# Redesigning a Helical Minibinder Against RlpA, Change by Change

The target is RlpA, an endolytic peptidoglycan transglycosylase from Devosia; the sequence may be one domain of it.

Target sequence: MTKKAVLAAASVAALLLSSSAAYAQCGGASWYGPGFNGKVAASGEVFNQDAMTAAHRTLPFGTKVEVTDQNTGKTVEVTINDRGPFHGKRIIDLSKGAAAALGFQNRGVTSVCIAEK

Starting binder: MSEEERRREMLRREANMAILRFAAEVPYLTPEEQKETIENVLEAIKDFPELVEEAKERFKKILEAQ

Folding the sequences together gives this model.
Amino acid sequence: MTKKAVLAAASVAALLLSSSAAYAQCGGASWYGPGFNGKVAASGEVFNQDAMTAAHRTLPFGTKVEVTDQNTGKTVEVTINDRGPFHGKRIIDLSKGAAAALGFQNRGVTSVCIAEK
Amino acid sequence: MSEEERRREMLRREANMAILRFAAEVPYLTPEEQKETIENVLEAIKDFPELVEEAKERFKKILEAQ
Repeated sequence: MTKKAVLAAASVAALLLSSSAAYAQCGGASWYGPGFNGKVAASGEVFNQDAMTAAHRTLPFGTKVEVTDQNTGKTVEVTINDRGPFHGKRIIDLSKGAAAALGFQNRGVTSVCIAEK
Repeated sequence: MSEEERRREMLRREANMAILRFAAEVPYLTPEEQKETIENVLEAIKDFPELVEEAKERFKKILEAQ
């Protein structure tokens, strides 16, 4: 292969590696917020129900996650700052603000896929 | 502060928020969901027995108040 072909292959691999850092996990989502504004989240941050944050069981705090609603295709970006959900098959619980921005707040639950940025 | 102590304090915050949410949500959870929540929270903090015992007492008080 020429030097140009090798560099092109390395560039594609680098892009794929950057994309593969994004973790695709799909499952249910709900949201929380009322009654918890001002409480200390698992991260040590003060929970703000209007900020774009979420609870996840295992992702490191500070991880930015793109959340896609599987029913509508809408996306939002949230930062993980809390732990949970602790029951059922949901994979993520969004802040009130994130659920409103994603458009499912009134439904209470939705199906999502999440990817780390 | 040691790594162990930092981890203990992080898990204490995690358990505290989860228990506060449980207290608010318990009227809307099935018995199975209540049990699953308790088990998962206790599993998350299992390496620190003092946190486990504190959480068990808090869960017990919440359920008794129902």

Nothing here has been tested at the bench: structures and rankings alike are computed, and "higher" or "lower" always means predicted binding.

## Trial 1: E to R at position 14, A to I at position 18

Both changes sit on the binder's helix 1. The variant ranks far lower, so the parent stays. In the parent, the binder's E14 lies against the target's A42, R83 and F86, and A18 touches F86. The model cannot settle on a placement for the variant, so any new contacts are unknown. One likely problem is charge: R14 would bring a positive group towards the target's R83.

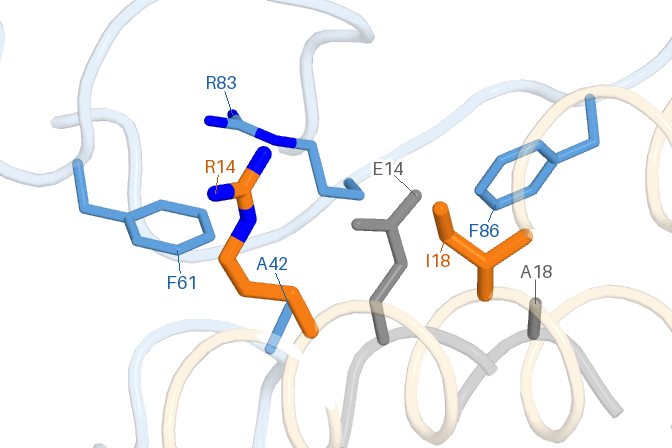
Close-up of E14R and A18I laid onto the parent's pose, old side chains gray, new ones orange, and target residues A42, F61, R83 and F86 blue. Only one of the repeated predictions is pictured each time, with dashes for its possible hydrogen bonds; the discussion ignores those that don't recur across predictions.

## Trial 2: E to D at position 14, E to K at position 36

The first change is on helix 1, the second on helix 2. Together they rank far lower, and the parent is kept. D14 keeps the negative charge on a shorter side chain. K36 reverses the charge at a residue that, in the parent, touches the target's H87 and hydrogen-bonds to the backbone of G88. That reversal is the more drastic step and perhaps the more costly, but the pair is not separated, and the variant has no dependable pose.

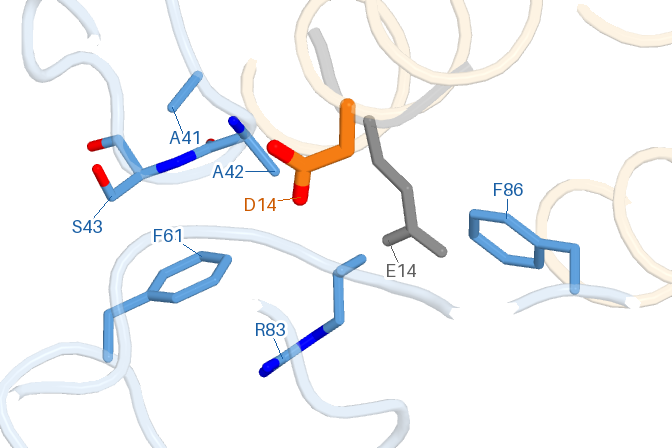
Close-up of E14D laid onto the parent's pose, with target residues including A42, R83 and F86.

## Trial 3: M to V at position 10, R to W at position 13

Here are two neighbours-but-two on helix 1, and the result ranks far lower; we go on with the same parent. The binder's M10 rests on the target's F61. R13 lies along A42 and G44, and its side chain hydrogen-bonds to the backbone of A42. W13 gives up the positive charge for a bulky ring, while V10 is shorter than methionine. Either could hurt, and the model offers no reliable placement to choose between them.

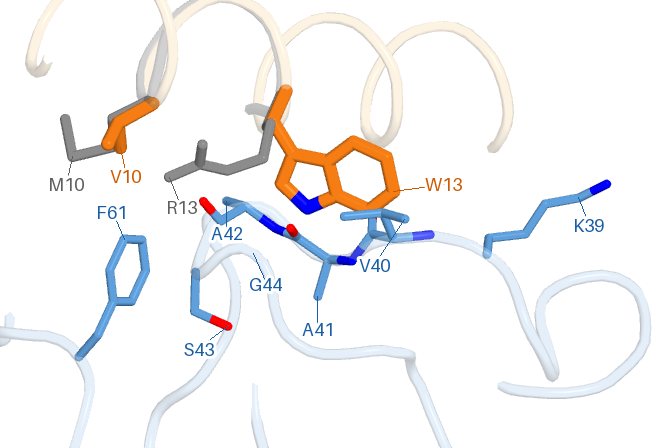
Close-up of R13W and M10V laid onto the parent's pose, with target residues including A42, G44 and F61.

## Trial 4: E to Q at position 33, E to K at position 36

Both changes are on helix 2, where the parent's E33 and E36 each touch the target's H87. The variant ranks far lower and is dropped. Q33 is close in size to glutamate but neutral; K36 is positive. So the binder loses negative charge twice beside H87, which may weaken its hold there. With no trustworthy pose, that remains an inference.

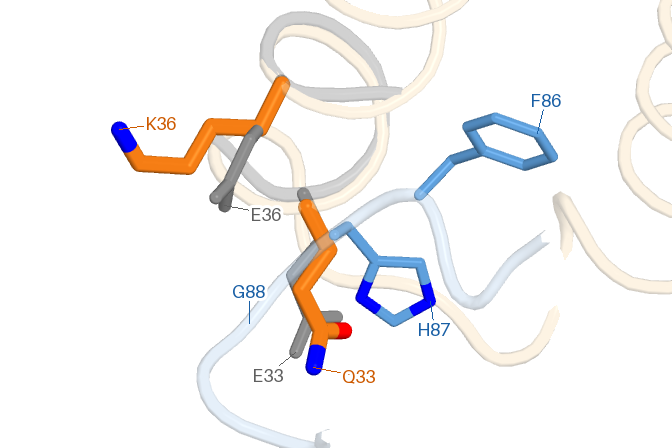
Close-up of E36K and E33Q laid onto the parent's pose, with target residues F86, H87 and G88.

## Trial 5: L to E at position 20, N to E at position 40

This trial puts an acid on each helix. It ranks far lower, leaving the parent in place. L20 lies against the target's K39, and N40 both touches F86 and hydrogen-bonds to its backbone. An acid near K39 might sound attractive, yet the pair fails as a whole. Perhaps charge suits these spots less well than the neutral side chains did; the model gives no firm pose to check.

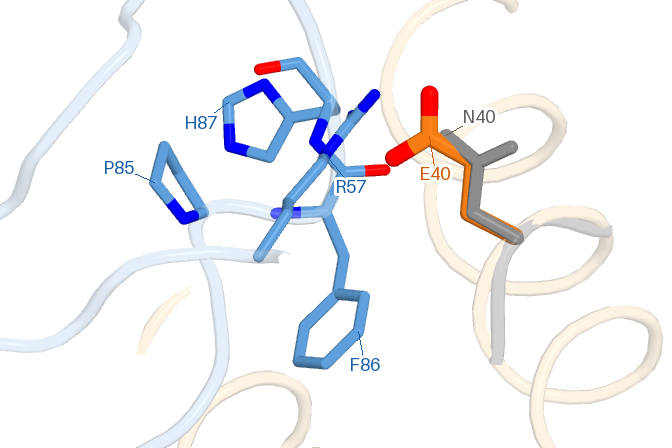
Close-up of N40E laid onto the parent's pose, with target residues R57, P85, F86 and H87.

## Trial 6: L to W at position 20, E to S at position 33

Position 20 is on helix 1 and position 33 on helix 2. The outcome is again far lower, and the parent carries on. W20 is much larger than the leucine that sat against the target's K39, while S33 is smaller than the glutamate that touched H87, and uncharged. The size of tryptophan is a plausible difficulty, but the variant's placement is too uncertain to confirm it.

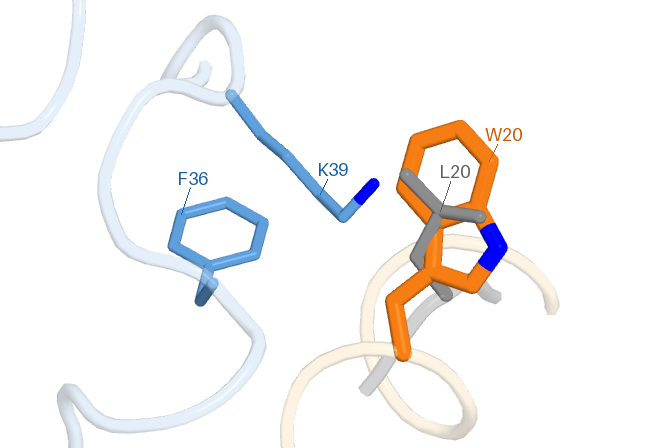
Close-up of L20W, with target residues F36 and K39.

## Trial 7: E to W at position 14, V to Q at position 41

On helix 1 a large aromatic ring replaces an acid; on helix 2 a polar side chain replaces a greasy one. The variant ranks far lower, and the parent holds. E14 had touched the target's A42, R83 and F86, and V41 had touched F86. Q41 is a poorer match for an aromatic ring than valine is, which may be part of the cost. W14 may add to it, and the two are not told apart.

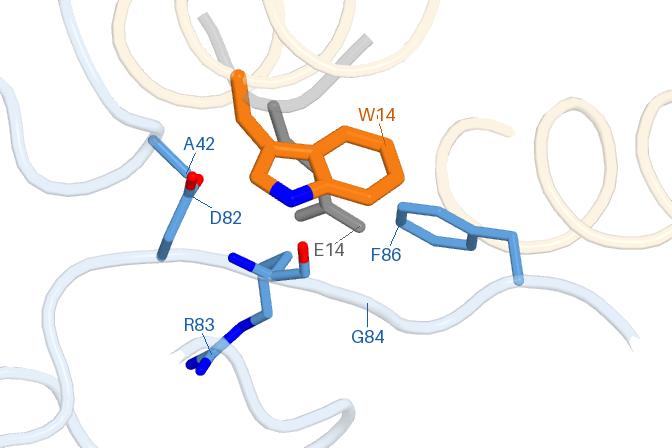
Close-up of E14W laid onto the parent's pose, with target residues including A42, R83 and F86.

## Trial 8: R to L at position 13, E to H at position 36

One change is on each helix, and this design too ranks far lower than the parent, which remains. L13 has no polar group in its side chain, so it cannot replace R13's hydrogen bond to the backbone of the target's A42. That is a likely part of the loss. H36 also replaces the acid that touched H87 and bonded to G88, so the blame may be shared.

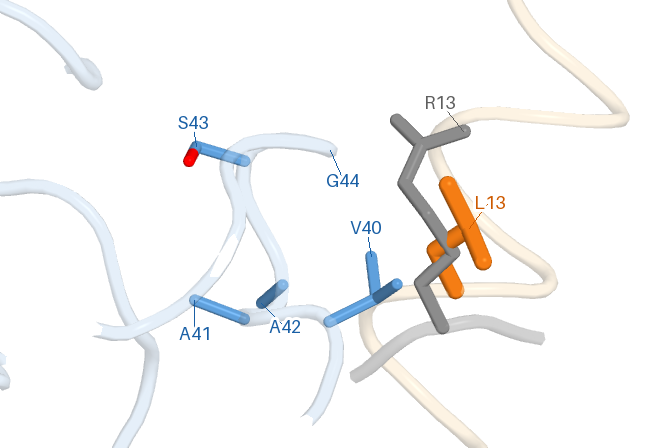
Close-up of R13L, with target residues V40, A41, A42, S43 and G44.

## Trial 9: R to K at position 21, E to A at position 36

The pair ranks far lower, and the parent is unchanged. On helix 1, the binder's R21 touches the target's Y32 and F36 and forms a salt bridge with D93, though it also sits near R90, a like charge. K21 keeps the positive charge. A36, on helix 2, has no side chain able to make the old hydrogen bond to G88. The trial does not isolate either change, and no confident placement helps us decide.

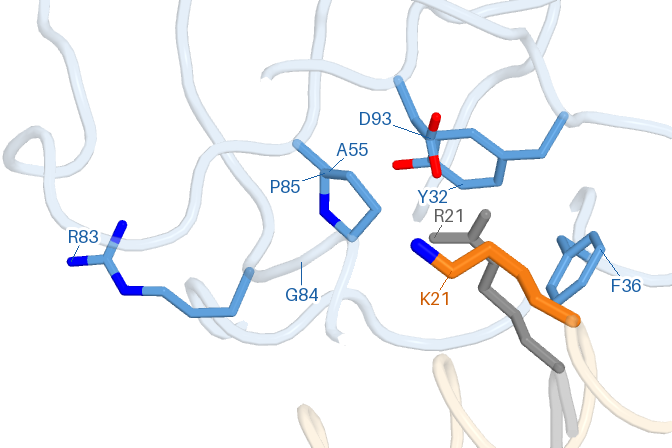
Close-up of R21K, with target residues including Y32, F36 and D93.

## Trial 10: R to M at position 21, E to K at position 33

Position 21 changes again on helix 1, with position 33 on helix 2. The variant ranks far lower; the parent stands. M21 is neutral, so it cannot form the salt bridge with the target's D93, a probable reason for some of the drop. K33 also turns an acid beside H87 into a base, so the loss cannot be assigned to one change.

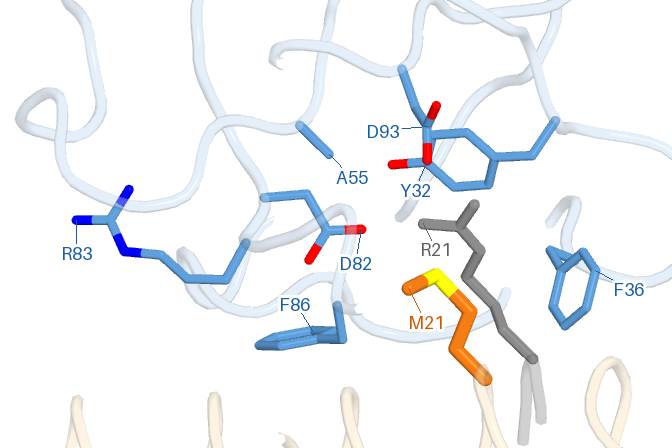
Close-up of R21M laid onto the parent's pose, with target residues including Y32, F36 and D93.

## Trial 11: A to Q at position 24, T to N at position 37

Position 24 is on helix 1 and position 37 on helix 2. This variant ranks higher, and both changes are carried forward. A24 touched only the target's F36; Q24 keeps that contact and its side chain adds a hydrogen bond to the backbone of P34. N37 now rests on F86, where T37 made only slight contact. Elsewhere, R21 gains a hydrogen bond to the backbone of R83, while E33 loses its touch on H87. The longer, polar Q24 plausibly helps, though the trial credits only the pair.

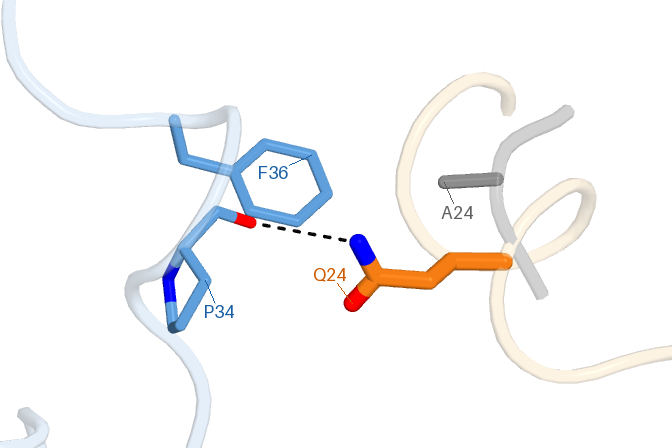
Close-up of A24Q, with target residues P34 and F36.

## Trial 12: E to Y at position 14, M to Y at position 17

Two tyrosines go onto helix 1 of the new parent, and the variant ranks far lower. The parent, with Q24 and N37, stays. In it, E14 touches the target's R83 and F86, and M17 touches F36. Both new side chains are bulky rings, and fitting two of them may be too much for this surface. The model finds no secure placement that would show where the trouble lies.

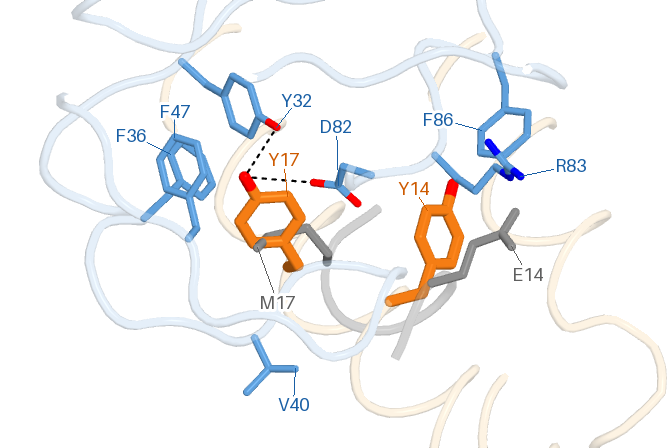
Close-up of M17Y and E14Y, with target residues including F36, R83 and F86.

## Trial 13: E to T at position 14, L to M at position 29

Position 14 is on helix 1, position 29 in the loop between the helices. The variant ranks higher and becomes the parent. T14 still touches the target's R83 and F86, and M29 still touches H87, so the changed residues keep their partners. Nearby, R13 gains contact with A41 and a hydrogen bond to its backbone, and M17 also reaches A41. A small, neutral side chain at 14 may let the helix sit well here, but the gain belongs to both changes together.

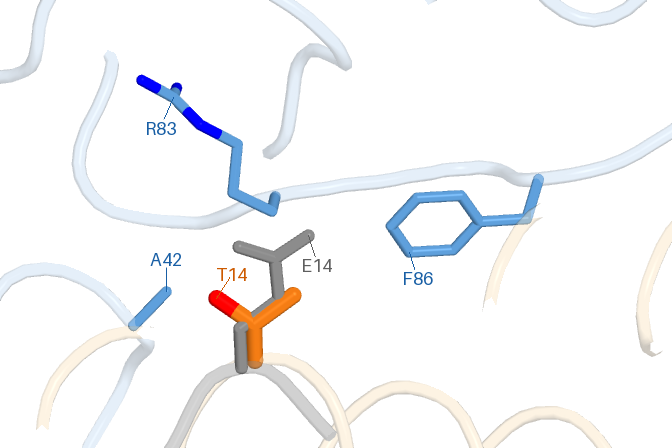
Close-up of E14T, with target residues A42, R83 and F86.

## Trial 14: R to I at position 21, N to K at position 37

One change falls on each helix, and the variant ranks far lower, so the parent is retained. I21 is greasy and uncharged: it cannot keep R21's salt bridge with the target's D93 or its hydrogen bond to the backbone of R83. That probably matters. K37 also replaces an asparagine that touched F86 and H87, and its share is unknown.

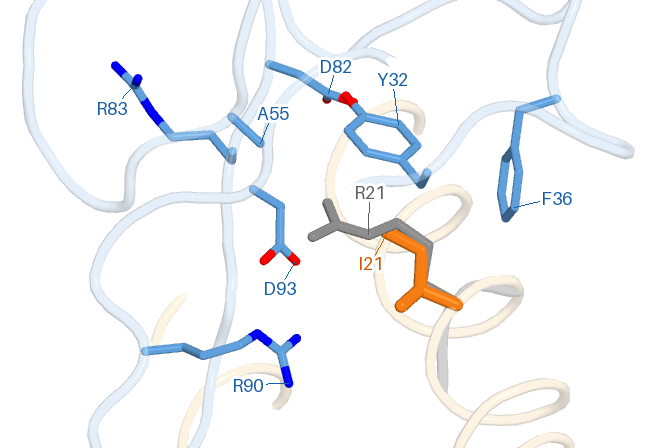
Close-up of R21I laid onto the parent's pose, with target residues including Y32, F36, R83 and D93.

## Trial 15: A to V at position 18, M to F at position 29

Position 18 is on helix 1, position 29 in the loop. The variant ranks far lower, and the parent remains. This time the model does place it: V18 still touches the target's F86, and F29 still touches H87. Even the crowding of R21 against the like-charged R90 eases. The listed contacts simply do not explain the drop.

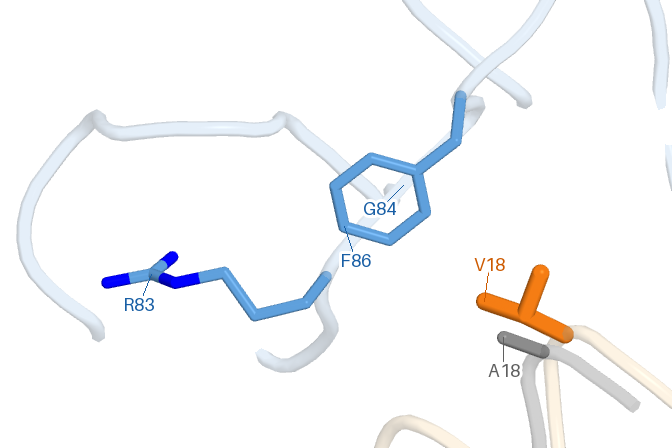
Close-up of A18V, with target residues R83, G84 and F86.

## Trial 16: R to N at position 21, E to H at position 36

The helix 1 change removes a charge, and the helix 2 change removes another. The variant ranks far lower; nothing is carried forward. N21 is polar but neutral and shorter, so the salt bridge with the target's D93 is gone, which likely contributes. H36 stands where E36 touched H87 and bonded to the backbone of G88, and its effect cannot be separated.

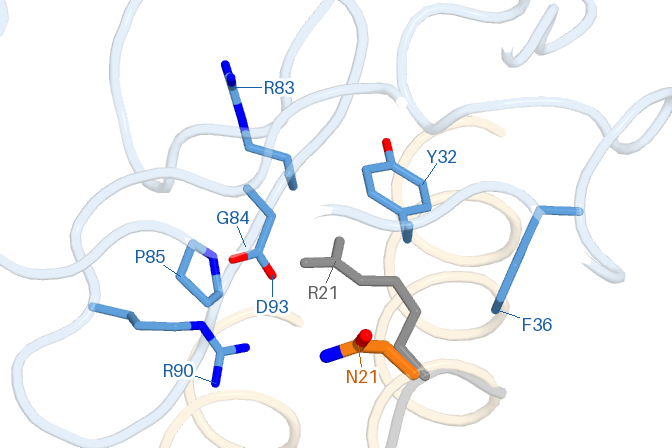
Close-up of R21N laid onto the parent's pose, with target residues including Y32, F36, R83 and D93.

## Trial 17: L to M at position 20, R to K at position 21

These neighbours on helix 1 change together, and the variant ranks higher, becoming the parent. M20 keeps the target's F36 and K39. K21 keeps Y32, F36 and the salt bridge with D93, but gives up the bond to R83's backbone and the closeness to R90. On helix 2, A44 gains F86, while E36 loses both H87 and G88, and N37 loses H87. Keeping the positive charge at 21 seems to be what counts; K21 went down in trial 9, but alongside A36 and in an earlier parent.

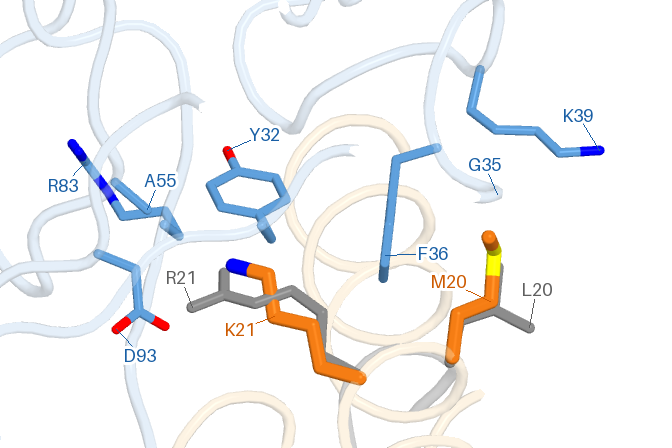
Close-up of R21K and L20M, with target residues including Y32, F36, K39 and D93.

## Trial 18: M to L at position 10, K to E at position 21

Both changes are on helix 1. The variant ranks far lower, and the parent stays. E21 would set a negative charge facing the target's negative D93, turning attraction into repulsion, a likely reason for the fall. L10 replaces the methionine on F61, and its part is not isolated.

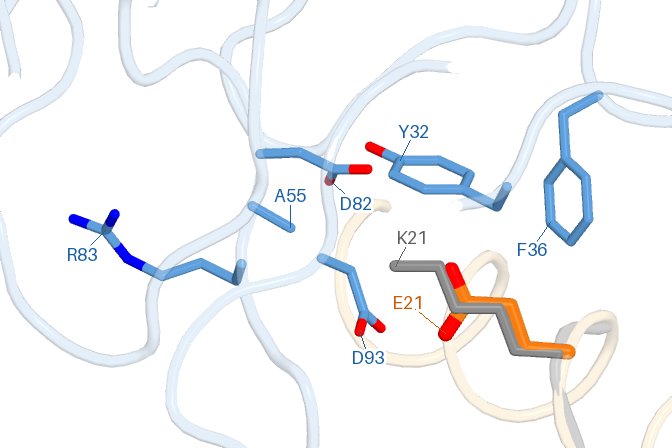
Close-up of K21E laid onto the parent's pose, with target residues including Y32, F36 and D93.

## The final design

The best design is the one from trial 17, carrying Q24, N37, T14, M29, M20 and K21. It ranks far higher than the starting binder.

Final binder: MSEEERRREMLRRTANMAIMKFAQEVPYMTPEEQKENIENVLEAIKDFPELVEEAKERFKKILEAQ

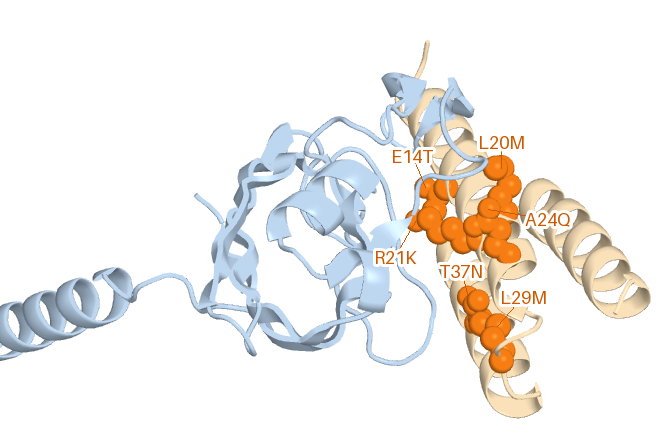
The whole final complex, target pale blue and binder pale orange, with the side chains that differ from the start as orange spheres.

## What this target wants from a binder

The predictions favor a helix 1 that carries most of the interface. Position 21 gives the clearest lesson: it wants a positive side chain for the target's D93. Lysine is accepted there, while M, I, N and E all appear in variants that fall, though always with a partner change. Position 24 suits glutamine, which reaches P34's backbone and still touches F36.

Position 14 seems to prefer something small and neutral beside R83 and F86: threonine is accepted, while R, W and Y, and also the small acid D, sit in failed pairs. Position 20 takes a flexible greasy side chain, L or M, against F36 and K39, but not, it seems, E or W. At position 13, keep the arginine that bonds to the backbone of A41 and A42; at position 10, keep the methionine on F61. Position 18 is best left as alanine, though the contacts do not say why.

The loop's position 29 accepts methionine against H87, while phenylalanine came with a fall. On helix 2, N40 and V41 serve F86 and are safest unchanged. Position 36 is less certain: every replacement came in a losing pair, yet the best design does without E36's contacts.

Above all, avoid reversing charge opposite D93 or R83, and be wary of large rings on helix 1. Most changes were tested in pairs, so these are leanings, not rules.